# Building an Interface on a Phage Minor Tail Protein

## The starting design

The target is a minor tail protein from a Phrappuccinovirus, a bacteriophage; the sequence shown may be only one of its domains.

Target: MNWELVLTSTAIATVLSTVVAGWFARPKQKSEARKFDTDADLAVTDLNVRHAREEADRAQAAREEAERSRNACRQSLVRSLDLSDVILDAFERMIAVLRAGRLPTPDEIDEIVSETIVPTRRTVRELRP

The binder is a 63-residue miniprotein. Its residues 2 to 14 lie mostly in helix 1, and helix 2 begins near residue 20.

Starting design: SLRELMQSVKRVLRTSDPTLAEIVRLAELEVELAEAVVAGDPDATRRAANRVARFVEEIERRN

Predicted starting complex, target first:
Amino acid sequence: MNWELVLTSTAIATVLSTVVAGWFARPKQKSEARKFDTDADLAVTDLNVRHAREEADRAQAAREEAERSRNACRQSLVRSLDLSDVILDAFERMIAVLRAGRLPTPDEIDEIVSETIVPTRRTVRELRP
Amino acid sequence: SLRELMQSVKRVLRTSDPTLAEIVRLAELEVELAEAVVAGDPDATRRAANRVARFVEEIERRN
Repeated sequence: MNWELVLTSTAIATVLSTVVAGWFARPKQKSEARKFDTDADLAVTDLNVRHAREEADRAQAAREEAERSRNACRQSLVRSLDLSDVILDAFERMIAVLRAGRLPTPDEIDEIVSETIVPTRRTVRELRP
Repeated sequence: SLRELMQSVKRVLRTSDPTLAEIVRLAELEVELAEAVVAGDPDATRRAANRVARFVEEIERRN
């Protein structure tokens, strides 16, 4: 649709309608100017509201991302504390065998590895960015 | 000793507010240490323990 043609036709119709409505002392131009100023004010207000809403949405997303990052760090901290205890347990189990005057068997080593090192390596791989 | 080193790791994790990158790196070094202990290699164990100890000191020093 050609808006220029529509606006031209509307202008002609408006002129004719002004003759019919001439019994109102206030000029239609003043009423149209007031409506146009109001429409411009509403458009600016709507733009400001959309901009403020967009800024609020970005701020909320940033807060949610920061919270997720903090929770991931907290979970990693708990896991690292647990890993230190698991590693110490593995070492103490090895030392206990040596105090008994023998070397650990392959089965004992495999049990320690499967309970400590393998889960730890998996966790560390999953935590890497 | 290894017990003392592991207690130092736990102390740093509890008190020094480590970053995620520091937590992950420390966990990687601990895995290397565990691997050396299980392998029964005293020289590799000592080297891995020293790497853990140095990193713990770096975290403490930045505070």

Nobody has measured binding here: the structures and the effects of every swap are a structure prediction model's output. For the starting design, the model gives no placement on the target that can be trusted, so its contacts cannot be read residue by residue. This design is the first baseline. Each mutant is compared with the current baseline and replaces it only if predicted to be better.

## Along helices 1 and 2

The first mutant combines two helix 2 swaps, p.Ile23Tyr and p.Val37Ala. Together they seem to diminish predicted affinity, and the baseline stays. One swap adds a bulky aromatic ring with a hydroxyl; the other trims a nonpolar side chain. Neither the old nor the new pose is reliable, so the contacts do not explain the loss, and the two swaps cannot be separated.

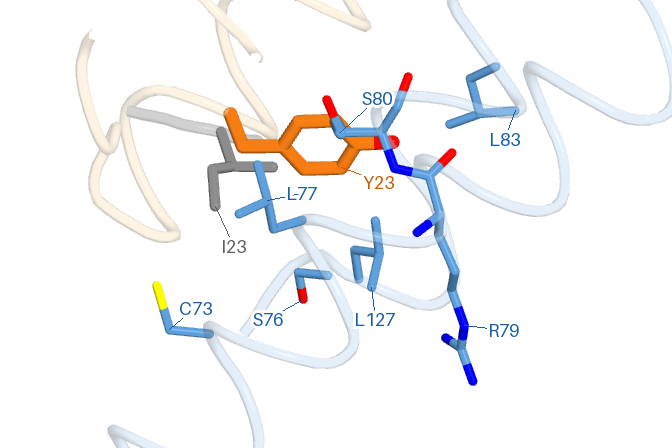
Close-up of p.Ile23Tyr, with the old side chain gray, the new one orange, and target residues including Cys73, Ser76, Leu77 and Leu127 blue. Only one of the repeated predictions is pictured each time, with dashes for its possible hydrogen bonds; the text counts only contacts that most of the models share.

The next swap, p.Gln7Leu, is in helix 1. Computationally, the binder carrying it binds comparably to the baseline, which is kept. A polar amide gives way to a nonpolar chain, but with no dependable pose on either side, the model cannot show what residue 7 touches.

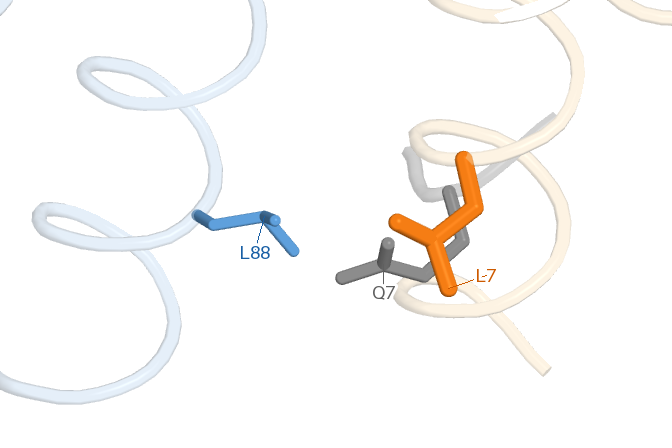
Close-up of p.Gln7Leu, with the target's Leu88.

In helix 2, p.Glu32Asp shortens an acidic side chain. Once the swap is made, the predicted interaction is preserved as in the baseline, which does not change. Charge is conserved, which may be why so little happens, though the uncertain poses offer no contacts to test this.

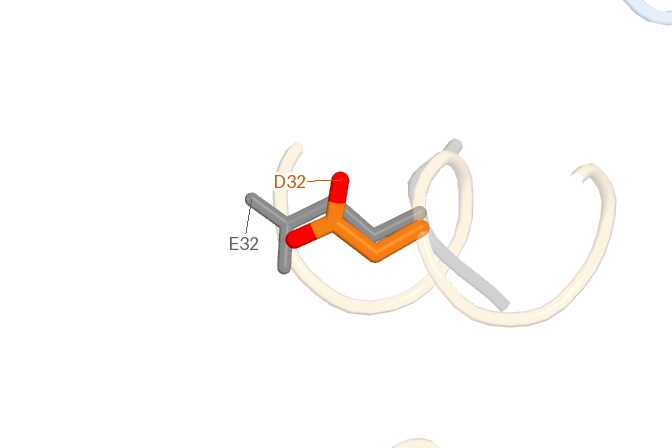
Close-up of p.Glu32Asp, with no target residue close enough to be drawn.

The same shortening is tried one turn earlier in helix 2, as p.Glu28Asp. For this variant, predicted target affinity versus the baseline is similar, and the swap is not carried forward. Again the negative charge survives, and again the placement is too uncertain to assign it a partner.

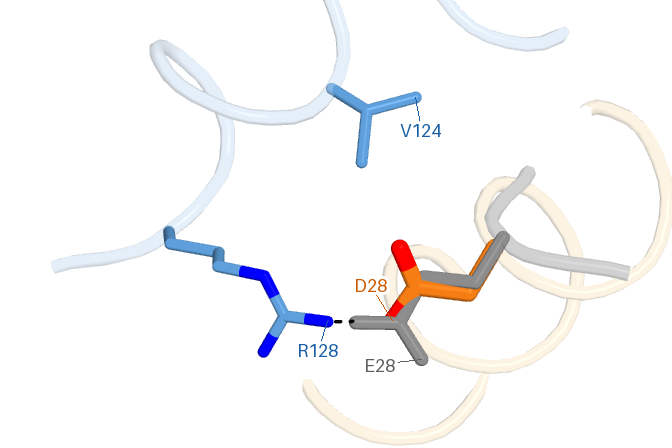
Close-up of p.Glu28Asp, with the target's Val124 and Arg128.

Back in helix 1, p.Leu13Val removes a little nonpolar bulk. When introduced into this binder, it has no predicted effect on binding to the target, and the baseline remains. Both side chains are aliphatic, so the change is mild; no reliable contacts are available to say more.

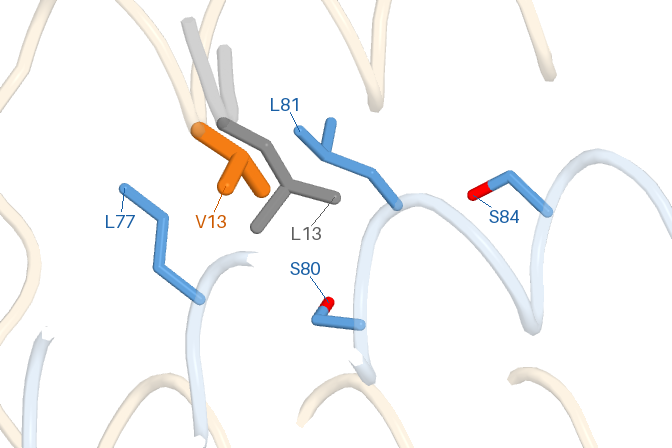
Close-up of p.Leu13Val, with the target's Leu77, Ser80, Leu81 and Ser84.

Another mutant pairs p.Leu2Glu in helix 1 with p.Val31Gln in helix 2. The sequence containing both is predicted to bind the target with unchanged tightness, so neither is kept. Each replaces a nonpolar side chain with a polar one, charged in the case of Glu2. The unresolved poses leave the neutral result unexplained, and opposing effects could be hidden within the pair.

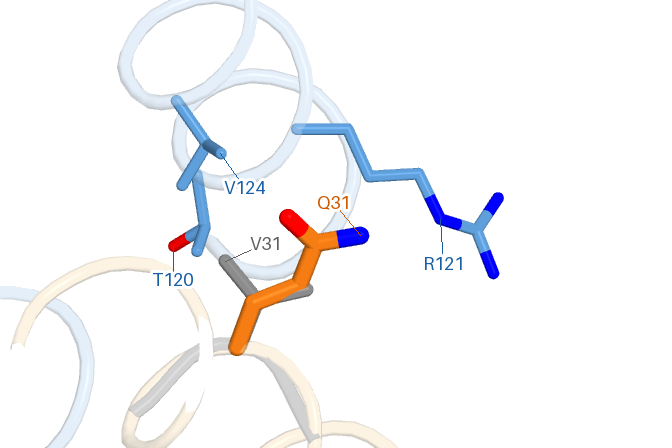
Close-up of p.Val31Gln, the old binder laid onto the new pose, with the target's Thr120, Arg121 and Val124.

## The start of helix 2

At the beginning of helix 2, p.Leu20Gln exchanges a nonpolar side chain for an amide. It seems to enhance predicted affinity, and the mutant becomes the new baseline. The model now offers a readable pose, in which the Gln20 side chain hydrogen-bonds to the target's Ser76 and to the backbone of its Leu127. Leucine's side chain cannot form such bonds, a plausible reason for the gain in this setting.

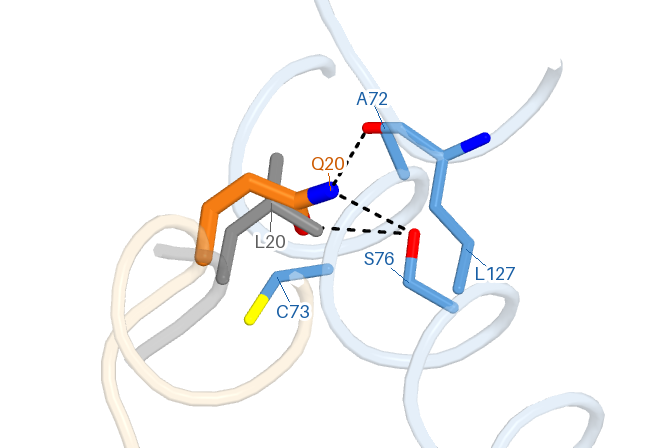
Close-up of p.Leu20Gln, with the target's Ala72, Cys73, Ser76 and Leu127.

## The acidic positions of helix 2

With a readable pose, individual contacts can be followed. The swap p.Glu35Ala lies further along helix 2. Computationally, the binder carrying it binds unfavorably compared with the baseline, which is retained. Glu35 had rested against the target's Arg121 and formed a salt bridge with it. Alanine has no charge to offer that arginine, the likely source of the loss, and the mutant's own pose is unreliable.

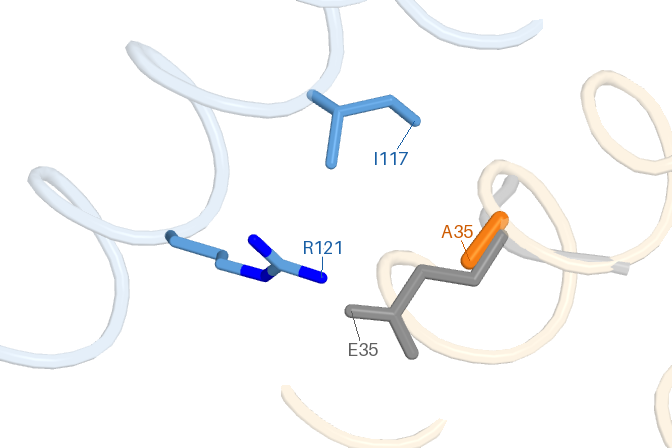
Close-up of p.Glu35Ala, the variant laid onto the earlier design's pose, with the target's Ile117 and Arg121.

At position 30, also in helix 2, p.Glu30Tyr puts a large aromatic in place of an acid. Once the swap is made, the predicted interaction with the target is undermined, and the baseline stands. Glu30 had hydrogen-bonded to the target's Ser84 while lying against its Ile87. The mutant has no dependable placement; tyrosine's bulk and lack of negative charge may suit this spot poorly.

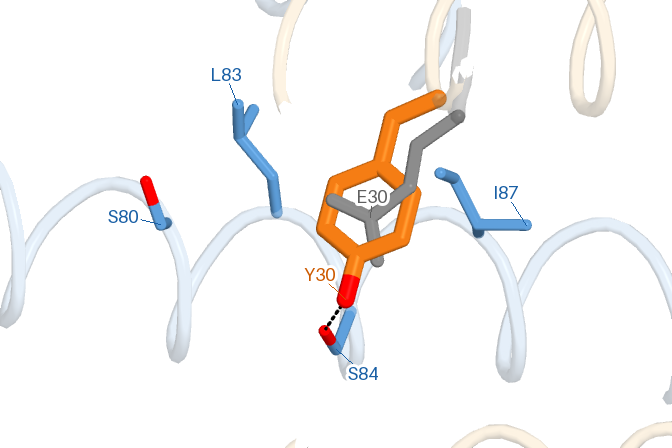
Close-up of p.Glu30Tyr, with the target's Ser80, Leu83, Ser84 and Ile87.

The next mutant joins p.Ile23Val and p.Glu35Asp, both in helix 2. For this variant, predicted target affinity versus the baseline is lower, and neither swap is kept. Ile23 had touched the target's Ser76 and Leu77, while Glu35 had paired with Arg121; none of these contacts can be confirmed in the mutant. Both new side chains are smaller versions of the old ones, so lost reach is a possible cause, but the pair does not show which swap matters.

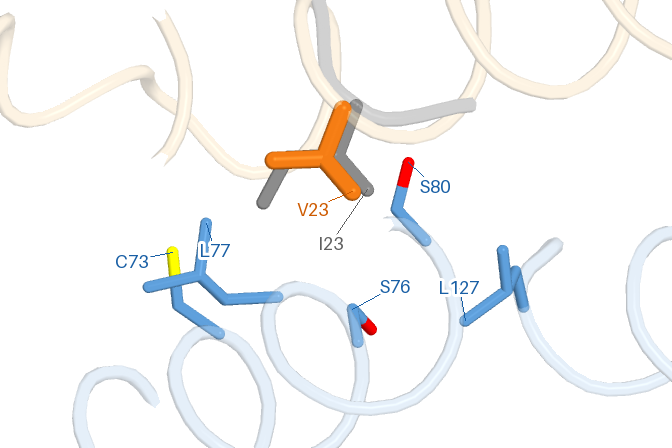
Close-up of p.Ile23Val, with the target's Cys73, Ser76, Leu77, Ser80 and Leu127.

Position 30 returns with p.Glu30Asp. When introduced into this binder, it has no predicted effect on binding to the target, and the baseline is unchanged. Asp30 loses the hydrogen bond to the target's Ser84 but still touches Ile87. That bond therefore does not look essential by itself; the retained negative charge may help explain why aspartate is tolerated where tyrosine is not.

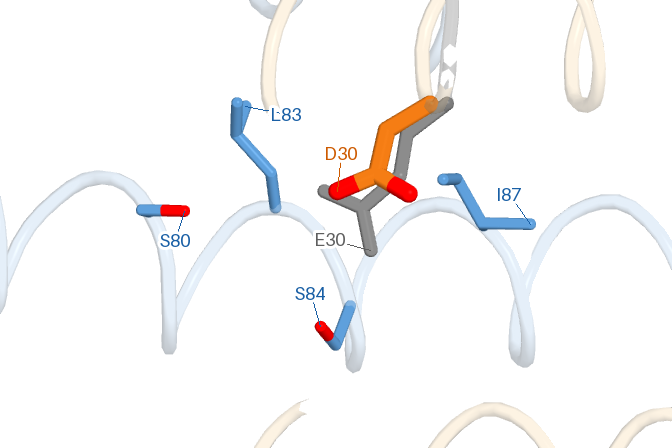
Close-up of p.Glu30Asp, with the target's Ser80, Leu83, Ser84 and Ile87.

Between these acids, p.Ala34Val adds nonpolar bulk. The sequence containing it is predicted to bind the target with unchanged tightness, so alanine stays. Val34 keeps Ala34's contact with the target's Ile87 and adds Ile117, while the binder's Leu33 also gains contact with Ile87. The larger side chain evidently fits, but these extra contacts bring no predicted benefit.

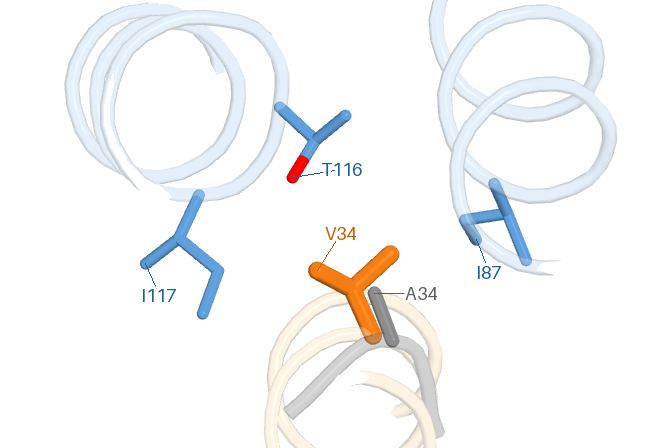
Close-up of p.Ala34Val, with the target's Ile87, Thr116 and Ile117.

A further pair, p.Gln20Glu and p.Glu28Asp, seems to diminish predicted affinity, and the baseline is kept. Beforehand, Gln20 had hydrogen bonds to the target's Ser76 and the Leu127 backbone, and Glu28 formed a salt bridge with Arg128. Neither set can be confirmed afterward. The new charge at position 20 or the shorter acid at 28 could be responsible. Asp28 alone was neutral, but in the earlier baseline, so that result does not settle the matter.

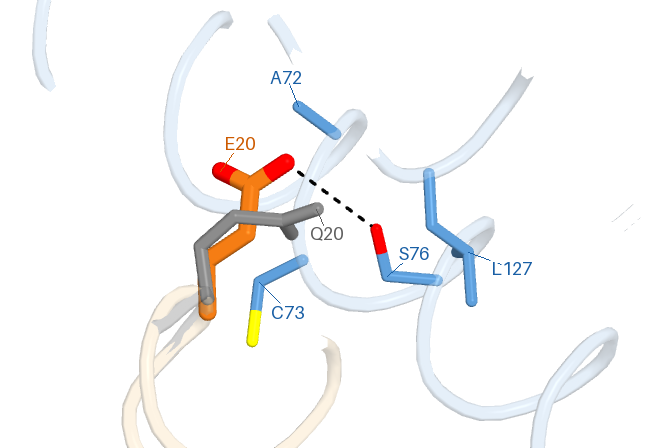
Close-up of p.Gln20Glu, with the target's Ala72, Cys73, Ser76 and Leu127.

Position 30 is then made nonpolar with p.Glu30Leu. Computationally, the binder carrying this swap binds unfavorably compared with the baseline, which remains in place. Leucine cannot replace the side chain's hydrogen bond to the target's Ser84, and it also removes the charge. Since aspartate managed without that bond, loss of the acid is the more consistent explanation, though the mutant's uncertain pose cannot confirm it.

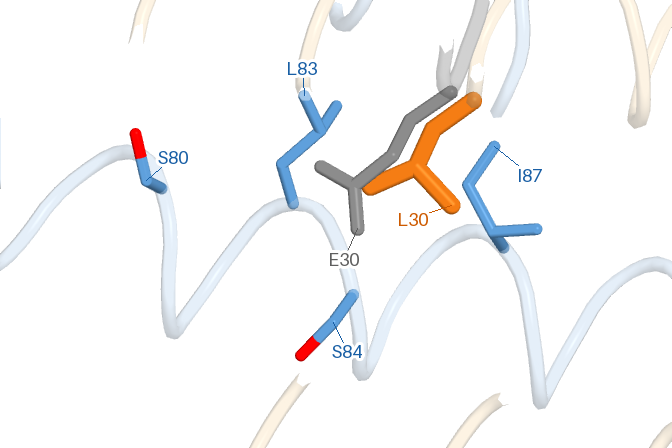
Close-up of p.Glu30Leu, with the target's Ser80, Leu83, Ser84 and Ile87.

The next mutant combines p.Gln7Trp in helix 1 with p.Glu35Lys in helix 2. Once both are made, the predicted interaction is undermined, and neither is adopted. Gln7 had no steady contact with the target, whereas Glu35 had its salt bridge to Arg121. Lysine would place positive charge near that positive arginine, a likely contributor, but the tryptophan's share is unknown.

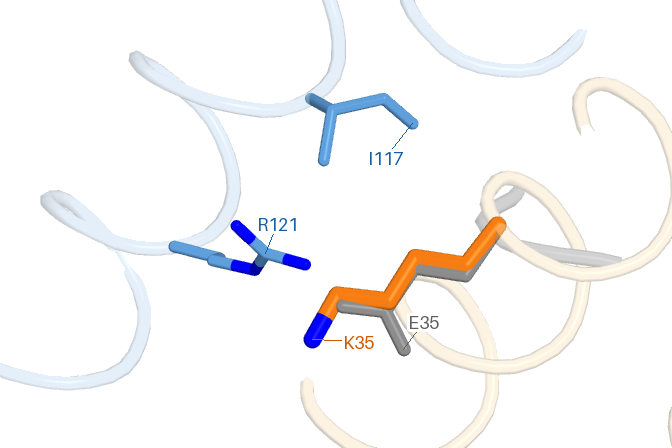
Close-up of p.Glu35Lys, the variant laid onto the earlier design's pose, with the target's Ile117 and Arg121.

## The Thr120 to Val124 surface

In the middle of helix 2, p.Val31Leu lengthens an aliphatic side chain. For this variant, predicted target affinity versus the baseline is higher, and it becomes the new baseline. Val31 had touched the target's Thr120 and Val124; Leu31 keeps both and also reaches Arg121. Its larger nonpolar surface probably suits this patch better.

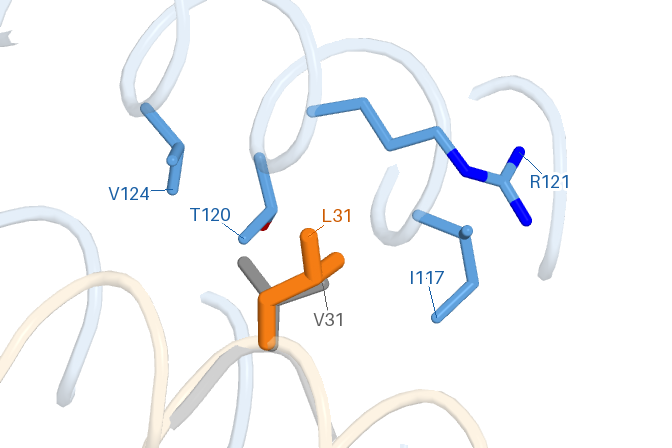
Close-up of p.Val31Leu, with the target's Ile117, Thr120, Arg121 and Val124.

## Phe91 and the Leu127 to Pro129 end

The next mutant carries p.Met6Ile in helix 1 and p.Val24Phe in helix 2. When introduced together, they greatly improve predicted binding to the target, and the pair forms the new baseline. Residue 6 gives up the target's Ile87 but gains Phe91, keeping Ser84 and Leu88. Residue 24 had touched Leu127 and Arg128; Phe24 adds Val124 and Pro129. Nearby, the binder's Gln20 gains contact with Pro129, and Glu30 shifts from Ile87 toward Leu83 and Ser84. Phenylalanine's broad nonpolar ring may favor this surface, but the pair alone does not divide the credit.

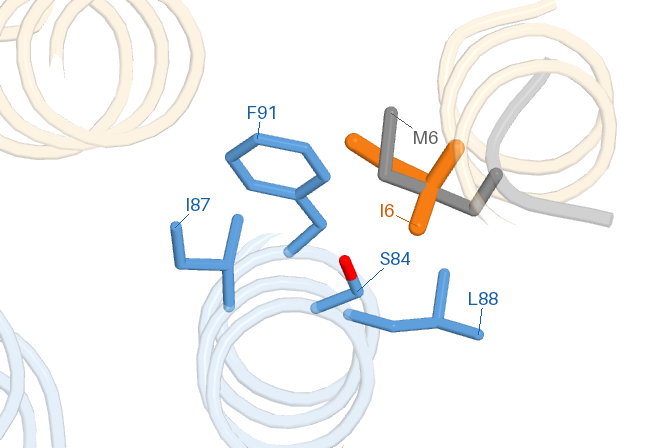
Close-up of p.Met6Ile, with the target's Ser84, Ile87, Leu88 and Phe91.

Position 24 is then tested alone with p.Phe24Met. The sequence containing it is predicted to bind the target much more loosely, and Phe24 stays. Met24 still touches the target's Leu127 and Arg128 but loses Val124 and Pro129. The effect spreads: the binder's Ile6 and Leu33 both lose Phe91, and Gln20 loses Pro129. Methionine is nonpolar too, so the aromatic ring itself appears to matter here.

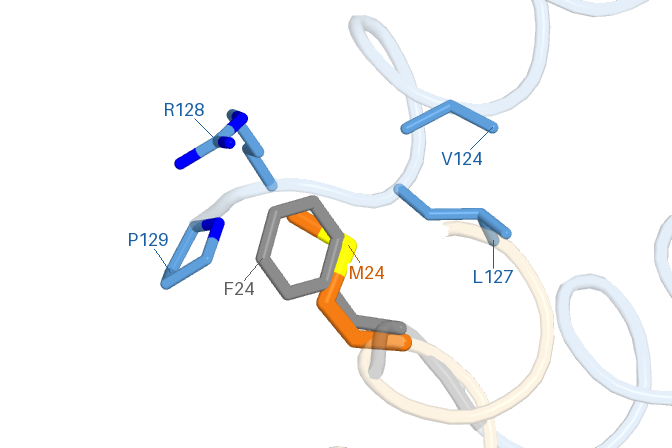
Close-up of p.Phe24Met, with the target's Val124, Leu127, Arg128 and Pro129.

## Residue 20 revisited

In the current baseline, p.Gln20Leu restores the original leucine. It seems to leave predicted affinity intact, and glutamine is kept. Leu20 loses both hydrogen bonds and the contact with the target's Pro129, touching Cys73 instead. The amide that accompanied an earlier gain is no longer clearly needed, perhaps because the rest of the interface now holds the binder in place.

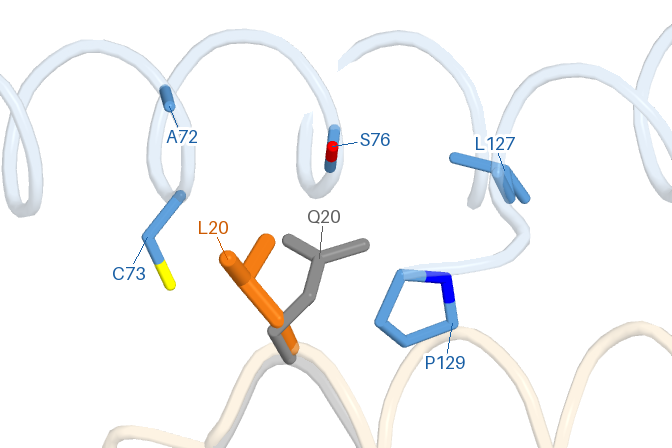
Close-up of p.Gln20Leu, with the target's Ala72, Cys73, Ser76, Leu127 and Pro129.

## The completed interface

The best design overall is therefore the baseline carrying Ile6, Gln20, Phe24 and Leu31. It is predicted to be far better than the starting design, and its modelled pose is confident.

Final design: SLRELIQSVKRVLRTSDPTQAEIFRLAELELELAEAVVAGDPDATRRAANRVARFVEEIERRN

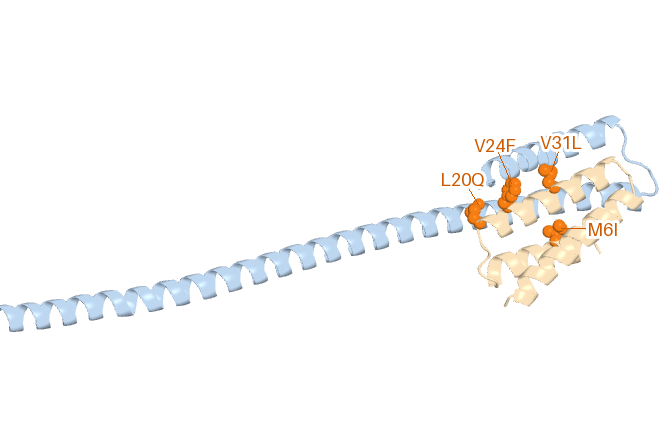
The whole final complex, with the target pale blue, the binder pale orange, and the side chains that differ from the start shown as orange spheres.

## What this target wants from a binder

The predictions favor a helical binder that lays nonpolar side chains along the target's helices and places acids at a few chosen points.

Position 24 gives the clearest lesson: a phenylalanine against the target's Val124, Leu127, Arg128 and Pro129, not methionine. At position 31, leucine is favored over valine beside Thr120, Arg121 and Val124. Isoleucine at position 6 suits the surface of Ser84, Leu88 and Phe91, but its own share of the gain is untested.

Position 35 calls for glutamate facing the target's Arg121. Alanine is predicted to be worse; aspartate and lysine also appear in weaker mutants, though always with a second swap. Position 30 favors an acid near Ser84: glutamate or aspartate serves, while tyrosine and leucine do not.

Position 20 depends on its surroundings. Glutamine helps early, yet leucine does equally well once the other contacts are in place; glutamate is doubtful, having been tried only alongside another swap. Isoleucine at 23 is a sensible choice against Ser76, Leu77 and Leu127, although its replacements were never tested alone. Position 34 tolerates either alanine or valine.

What to avoid, then, is removing the acid at 30 or 35, or giving up the aromatic ring at 24. Extra contacts are no guarantee either, as valine at 34 shows.